# Substitutions in a minibinder against a cytochrome b5 domain protein

The target is a cytochrome b5 heme-binding domain-containing protein from Monosporascus, possibly just one domain of it.

Target sequence: MDYVEQRMHQEVAKAPTEYTGLITPLNLILVAITLYTTYLLYKPSPPAQLPREPPAVVFRTFTPRSLLPYNGTGGMPVYLAVRGRVFDVSAGRNFYGPGGPYENFAGRDASRGLALHSFDEEVLTKDLDGPLDTLSDLDDEAMDSLRGWEERFDSKYLVVGRLVAEGEA

Starting minibinder, 67 residues: SLKEEIRRAFNQAMIFMAMDFEDFLDEAGLSEETKDALNKFMAGEFKKVFEKFNKELDELFFKLFGQ

Modelled complex:
């Protein structure tokens, strides 16, 4: 047994030091936001990389109904749409797929939810066979947020198609 | 409202952190199995924080303002 292993066993055997006076749910959330904001201020921008040619990616036209199966169930990839562009977010399936915090967007048009920073069911398309959400009721701030999200998704995930209304596919 | 502005700011921060965490995993030189395990762990923790924040924010504003 080496020295490091002995020290680890000693640390586990000791009673933990408790710091209960500062630990509240709100303080934890505020600390997380503060640390993350500080991290963003000091994080270097990742170097831009050109995508390598995708050898088998077929650019598709999706409808809300044909997009729906791409929700991460049954081994399916996870897709979502932002401003009419369909992104493959399968690399983030633990977040965007089943059981994840953003699962409501899986296989859906996420535009309104991202613009409003809402995960509620009511921001999702109700009638999959009707027109796309025009977003015409959103103010300039919400639309600026949505354009920022579209840029962020574009910087991280591949575009695999476009979203059109059911009768236009 | 102030409550909804706070909620929106929190939701935005959570999505940014999730994406930056995924970028970190991609850059760390980990096996795909290890990346998936850590990603799954973190996504579960994010969901707990999101649910707790929203519940406590609603309770706080109801206590303070009846909203």
């Amino acid at each position: 047994m080496d020295y490091v292993e002995q020290r680890m066993h000693q640390e586990v055997a000791k009673a933990p030091t408790e710091y209960t006076g500062l630990i509240t749910p709100l303080n934890l959330i505020l600390v997380a936001i503060t640390l993350y904001t500080t991290y963003l201020l000091y994080k270097p921008s990742p170097p831009a990389q050109l995508p390598r040619e995708p050898p088998a990616v077929v650019f598709r036209t999706f409808t809300p109904r044909s997009l729906l199966p791409y929700n991460g169930t049954g081994g399916m990839p996870v897709y979502l749409a932002v401003r009419g562009r369909v992104f493959d977010v399968s690399a983030g399936r633990n977040f965007y797929g089943p059981g994840g915090p953003y699962e409501n967007f899986a296989g859906r048009d996420a535009s309104r939810g991202l613009a409003l920073h809402s995960f509620d069911e009511e921001v999702l398309t109700k009638d999959l066979d009707g027109p796309l959400d025009t977003l015409s009721d959103l103010d300039d701030e919400a639309m600026d947020s949505l354009r920022g999200w579209e840029e962020r998704f574009d910087s991280k995930y591949l575009v695999v198609g476009r979203l059109v209304a059911e009768g236009e596919a | 409202s102030l409550k909804e502005e706070i909620r929106r700011a929190f939701n935005q921060a959570m999505i940014f952190m999730a994406m930056d965490f995924e970028d970190f995993l991609d850059e760390a030189g980990l096996s795909e199995e290890t990346k998936d395990a850590l990603n799954k762990f973190m996504a579960g923790e994010f969901k707990k924080v999101f649910e707790k924040f929203n519940k406590e924010l609603d309770e706080l504003f109801f206590k303070l303002f009846g909203q």

The site spans helices and loops of the target, including A91 to E103, L114 to F119, W149 to Y157, and Y36. The binder meets it with two helices. All structures and changes in binding here come from a computer model's assessment of predicted interfaces, not from measurement. Each variant is made from the best design so far, called the baseline, and compared with it.

1. What would you expect from M17W, which enlarges a helix 1 residue resting on target Y36? Probably no change in binding, so the baseline stays. The tryptophan keeps that contact and also reaches target I33, but the extra surface seems to add little.

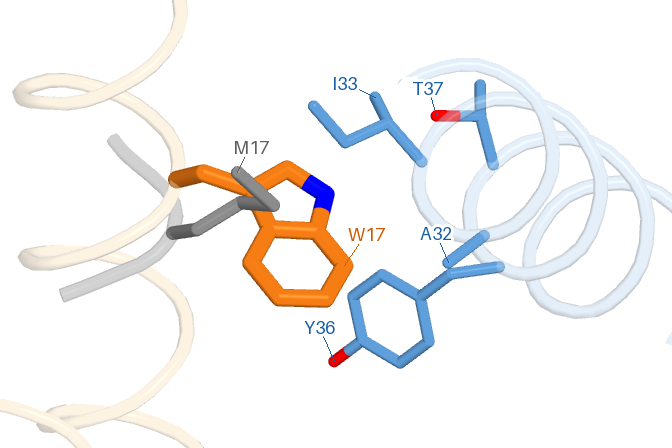
M17W beside target I33 and Y36, with the old side chain gray, the new one orange and target residues blue. The close-ups each come from a single predicted structure, whose polar contacts are dashed; the description keeps to bonds found in a majority of the models.

2. Does K40N, where the helix 2 lysine lies against target N94, make the binder stick better? No, predicted binding stays roughly where it was. The asparagine only grazes N94, and binder N39 loses its hydrogen bond to that residue, while binder M42 meets target F95. These shifts may offset one another.

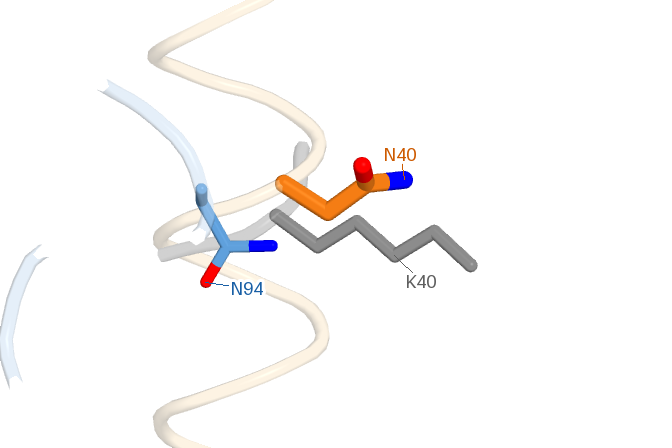
K40N next to target N94.

3. N39Q lengthens a helix 2 residue that hydrogen-bonds to target N94 and touches F95: keep or toss? Keep; predicted binding improves greatly, and this becomes the baseline. The glutamine retains those contacts, adds hydrogen bonds to the backbone of target A91 and N94, and lies against G92. Binder D36 and M42 also gain contacts. The extra methylene probably lets the amide reach backbone groups that asparagine cannot.

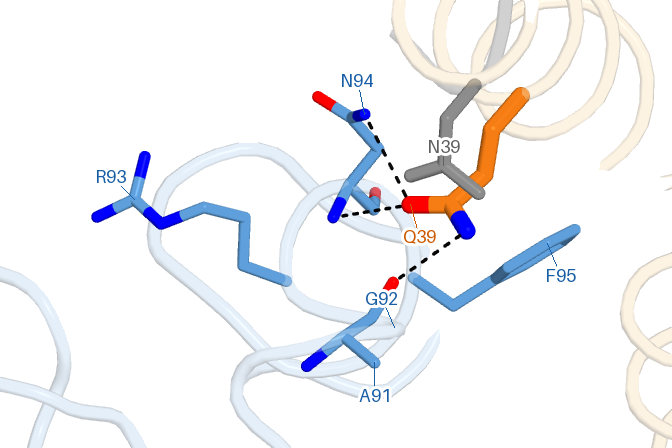
N39Q with target A91, G92, N94 and F95.

4. What is E22R+F24Y likely to do to binding? In helix 1, E22 touches target F95, forms a salt bridge with K156 and hydrogen-bonds to Y157, while binder F24 has no lasting target contact. The pair probably weakens binding a great deal and is dropped. R22 trades those interactions for a hydrogen bond to the target A91 backbone, and Y24 stays unengaged. A positive charge near target K156 is the likely problem, though the arginine is not tested alone.

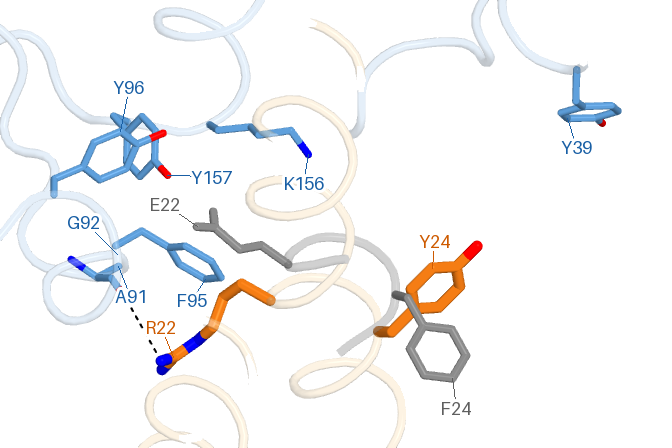
E22R+F24Y with target A91, F95, K156 and Y157.

5. Would E56M, at a helix 2 position with no stable hold on the target, tighten binding? No, computed binding is about the same. The methionine finds no partner either, which suggests that an added hydrophobic group is of little use here.

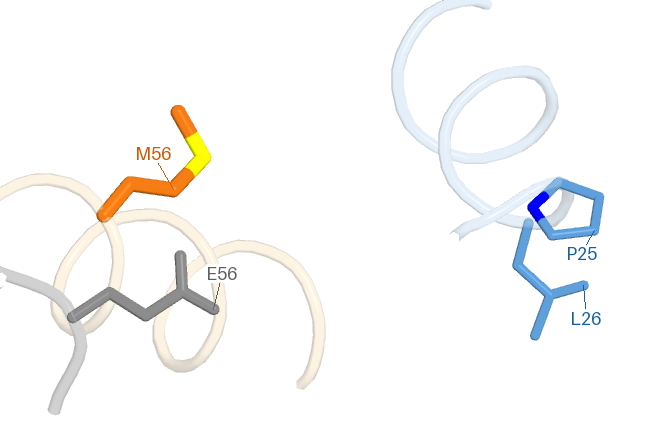
E56M with target P25 and L26.

6. F21M removes a helix 1 ring that sits against target F95: is it worth keeping? No, toss it; predicted binding worsens. The methionine makes no consistent target contact, and binder M42 also loses touch with F95. A rigid aromatic ring may support this hydrophobic cluster better than a flexible chain does.

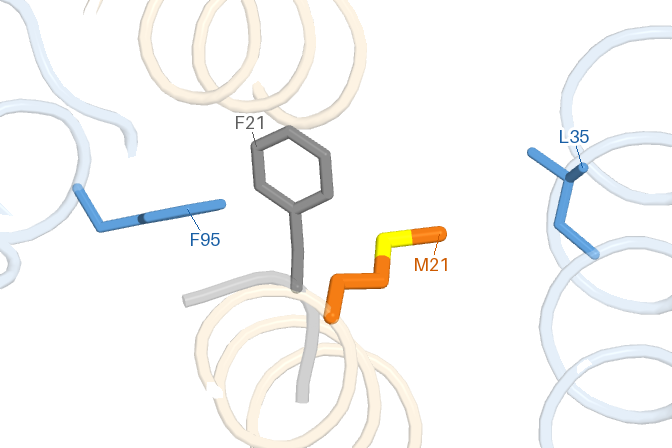
F21M with target L35 and F95.

7. How should F21M+E22R affect binding, given that both old residues touch target F95 and E22 also engages K156 and Y157? It is expected to weaken it sharply, so the baseline stands. M21 does reach F95 here, but R22 merely brushes target A91. Binder D23 loses its salt bridge to target R152, and binder Q39 lets go of A91 and G92. F21M alone costs less, which points to the arginine as an added burden.

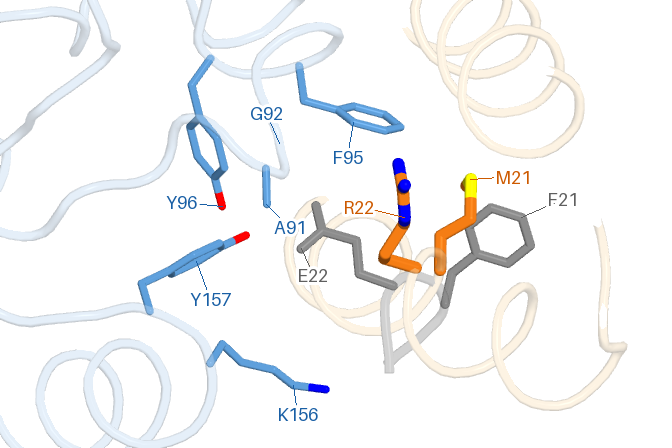
F21M+E22R with target A91, F95, K156 and Y157.

8. Does the binder hold on better with K52L, which replaces a helix 2 lysine lacking any regular target contact? No, modelled binding hardly moves. The leucine also stays out of the interface, probably explaining why the lost charge matters so little.

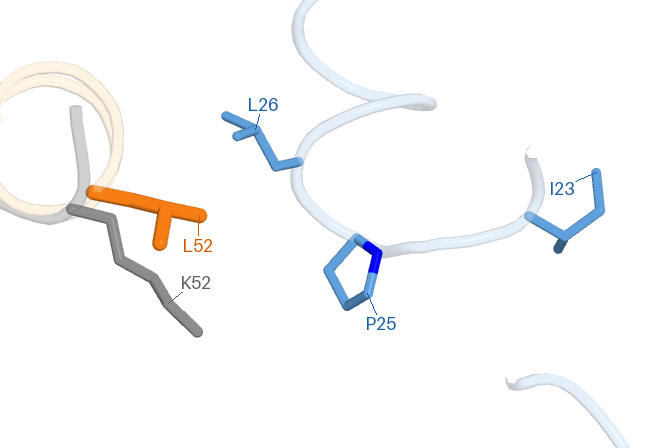
K52L with target I23, P25 and L26.

9. D20Q+K40H alters a helix 1 salt bridge to target R152 and a helix 2 contact with target N94: keep or toss? Either; predicted binding is essentially unaffected, and the baseline stays. Q20 gives up the salt bridge and settles against target Y36 and Y39, while H40 still touches N94. The bridge may be dispensable, or the new packing may make up for it.

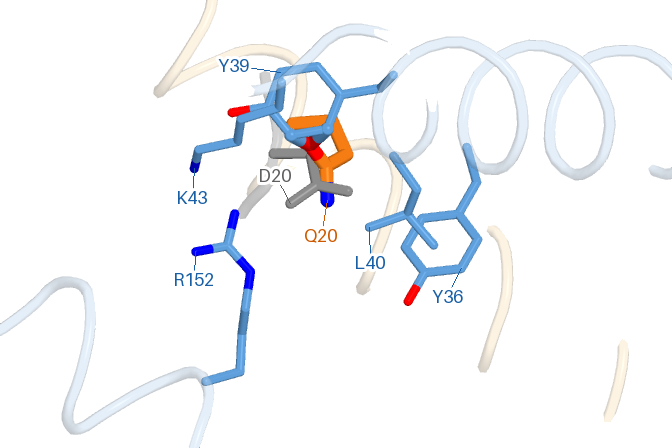
D20Q with target Y36, Y39 and R152.

10. What would you expect when F21R puts a charge in place of the helix 1 ring touching target F95? Probably much weaker binding, and the variant is set aside. Its pose cannot be placed reliably, so there are no new contacts to interpret. Together with the methionine result, this suggests that the position prefers a large aromatic side chain.

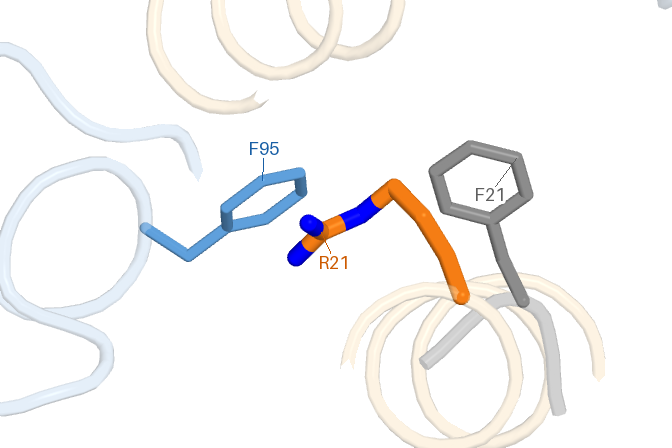
F21R with target F95.

11. Is binding any stronger with N11T? This helix 1 asparagine hydrogen-bonds to the backbone of target H117 and nestles against H117 and F119. No, predicted binding is far worse, so N11 stays. Threonine touches both residues but loses the hydrogen bond. Its shorter side chain probably cannot reach the loop backbone, and its branching is also less suited to a helix.

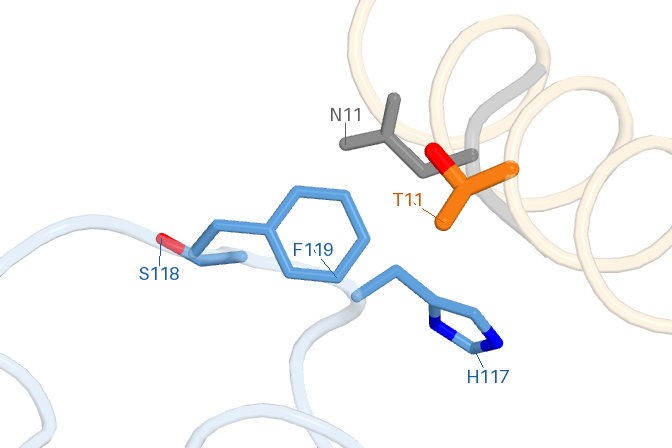
N11T beside target H117, S118 and F119.

12. I15L reshapes a helix 1 residue that sits among target Y102, F119 and W149, its backbone hydrogen-bonded to Y102: should it stay? Keep it; computed binding improves, and the baseline now carries N39Q+I15L. Leucine has the same partners, while binder R8 gains contact with target H117 and binder E22 loses its salt bridge to K156. The contacts do not clearly explain the gain. Leucine may fit the aromatic pocket better or favor the helix.

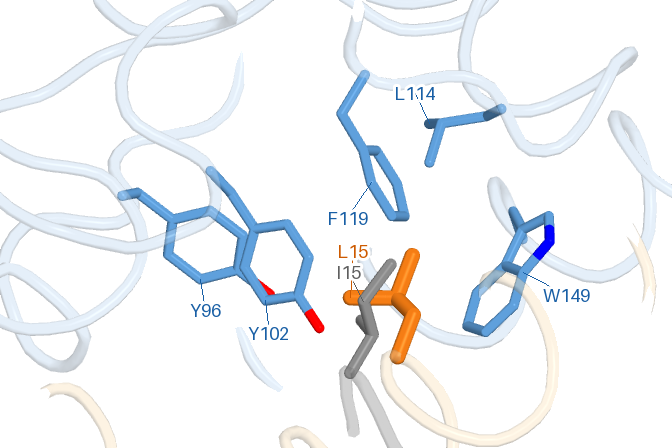
I15L among target Y102, F119 and W149.

13. What might A43K do, where a small helix 2 residue lies against target N94 and F95? It probably weakens binding severely and is not kept. The lysine leaves F95 and runs along target N94, G99 and G100, while binder Q39 loses its contacts with G92, F95 and the N94 backbone. The long side chain seems to crowd a close fit and disturb the glutamine one turn away.

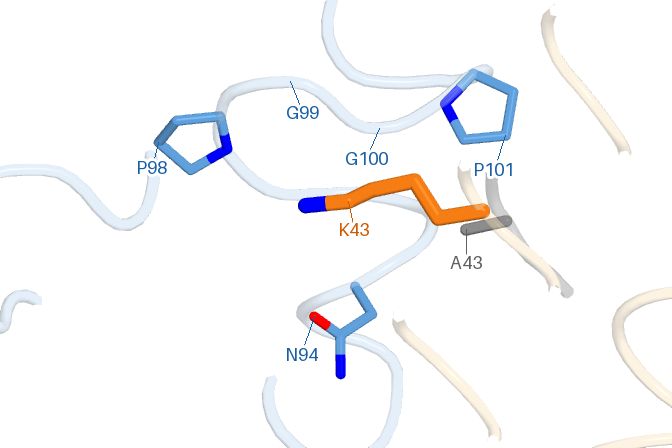
A43K with target N94, G99 and G100, the old binder overlaid on the new pose.

14. Does F16L+A43L give a firmer grip, when F16 in helix 1 touches target W149 and A43 touches target N94 and F95? No, it makes modelled binding much worse, and the baseline is unchanged. Both leucines keep those partners, but binder M19, F21 and D26 lose contacts with target F153, F95 and K156, respectively. Bulk at position 43 is a plausible cause in view of A43K, although neither substitution is isolated.

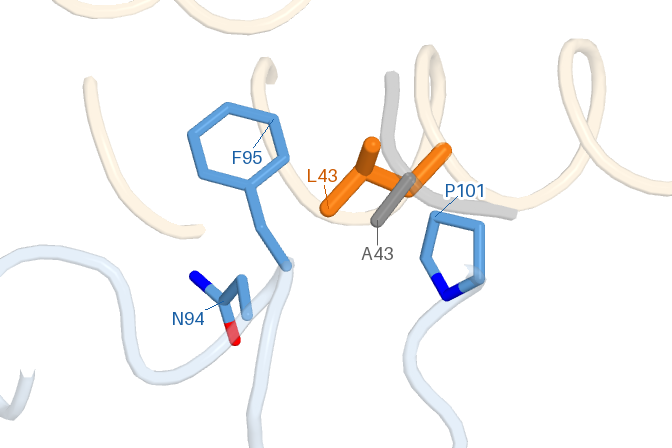
A43L with target N94, F95 and P101.

15. F50M replaces a helix 2 ring lying on target P101, Y102 and F119: keep or toss? Either would do, as predicted binding is about level, and F50 remains. Methionine covers the same residues. Binder K47 gains a salt bridge to target E103, and binder F46 slips off P101. Hydrophobic coverage may matter more here than aromaticity.

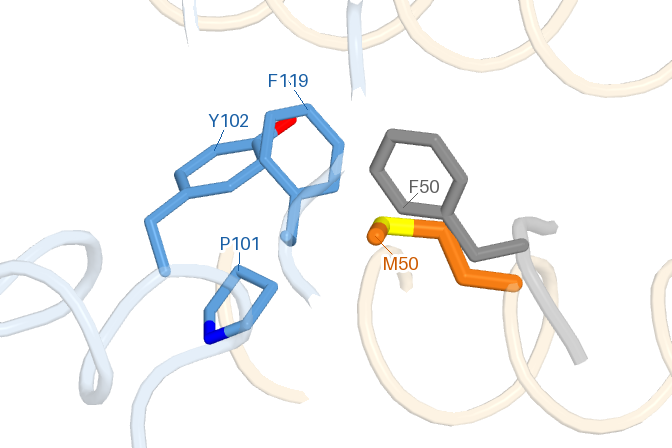
F50M against target P101, Y102 and F119.

16. What, if anything, should E22L do, now that this helix 1 glutamate simply rests against target F95 and K156? Probably nothing to binding, and it is not carried forward. Leucine keeps the F95 contact and loses K156. The negative charge appears unnecessary in this baseline, so the arginine variants may suffer more from what arginine brings than from what it replaces.

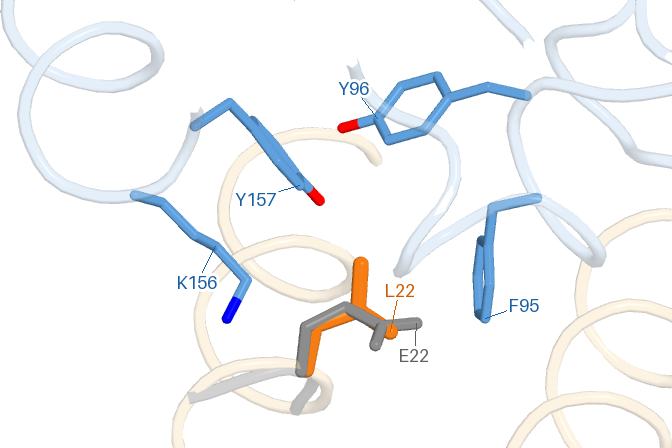
E22L with target F95, K156 and Y157, the old binder overlaid on the new pose.

17. Does Q12H, at a helix 1 position touching target H117, help the binder stick? No, computed binding remains much as it was, and Q12 stays. Histidine keeps H117 and adds target W149, while binder R8 loses its H117 contact. The exchange appears to bring no net benefit.

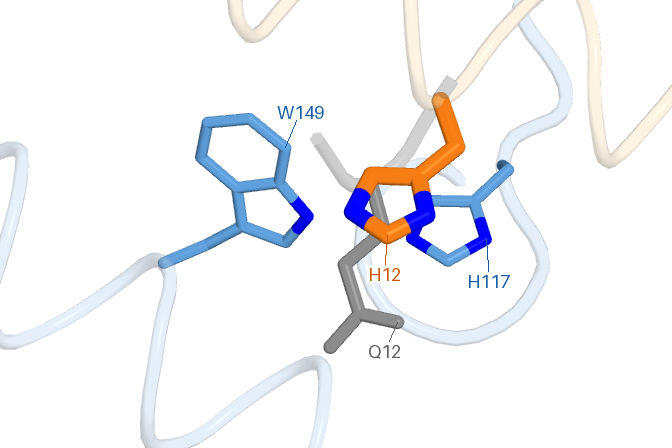
Q12H with target H117 and W149.

18. D36N neutralizes a helix 2 residue that hydrogen-bonds to target N94 through both side chain and backbone: take it or leave it? Either; binding is predicted to be about the same, so the baseline holds. The backbone bond goes, but asparagine keeps a side-chain bond to N94, suggesting that a neutral polar group is enough.

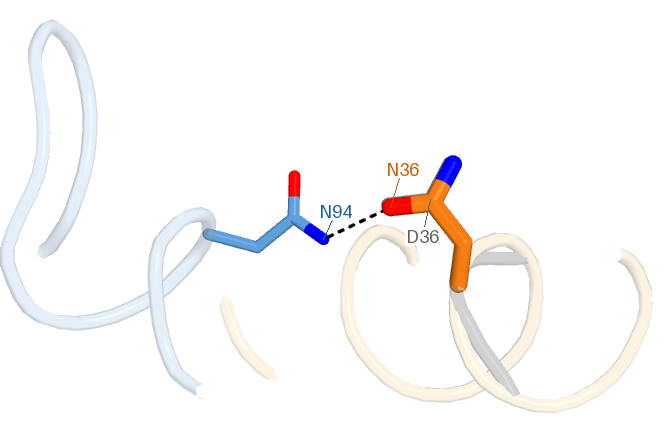
D36N with target N94, the old binder overlaid on the new pose.

19. What would you expect of F16E+F46E, which replaces a helix 1 ring on target W149 and a helix 2 ring on target F95 and P101? It probably strengthens binding, and it becomes the baseline. E16 still lies against W149, while E46 exchanges its packing for a hydrogen bond to target Y102. Binder R8 and F21 lose their contacts with H117 and F95, respectively. A carboxylate suits a tyrosine hydroxyl, which may explain the gain, but neither substitution can be credited alone.

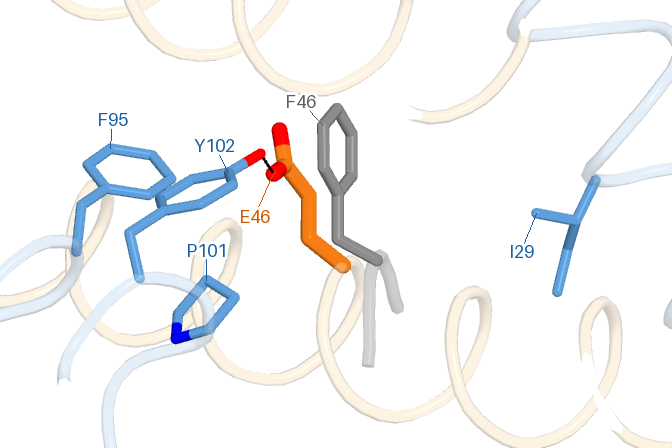
F46E with target F95, P101 and Y102.

The best design overall carries I15L+F16E+N39Q+F46E. It is predicted to bind far better than the start, with a confidently modelled interface.

Final sequence: SLKEEIRRAFNQAMLEMAMDFEDFLDEAGLSEETKDALQKFMAGEEKKVFEKFNKELDELFFKLFGQ

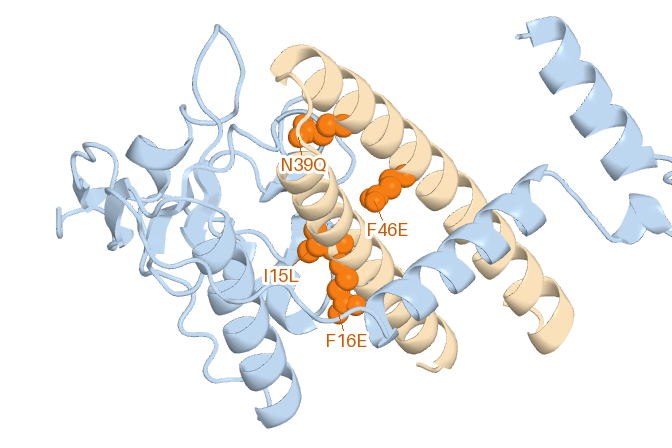
The whole final complex, with the target pale blue, the binder pale orange and the side chains that differ from the start as orange spheres.

What does this target want from a binder? The predictions favor hydrogen bonds to the target backbone on either side of an aromatic patch. On the binder, that means asparagine at 11 to reach target H117, and glutamine at 39 to reach target A91 and N94. Within the patch they favor leucine at 15 against target Y102, F119 and W149, and a small alanine at 43 against N94 and F95. Binder position 50 accepts phenylalanine or methionine. Phenylalanine is the best residue tried at 21, although its direct contact with F95 is absent from the final model.

The predictions also favor glutamates at binder positions 16 and 46, tested only as a pair. Binder D20, D23 and D26 complement target R152 and K156, but not every acid in that region seems necessary, since variants with Q20 or L22 hold level.

The substitutions to avoid, on these predictions, are threonine at 11, methionine or arginine at 21, bulky residues at 43 and probably arginine at 22. Those tried at 12, 17, 36, 40, 52 and 56 make little computed difference.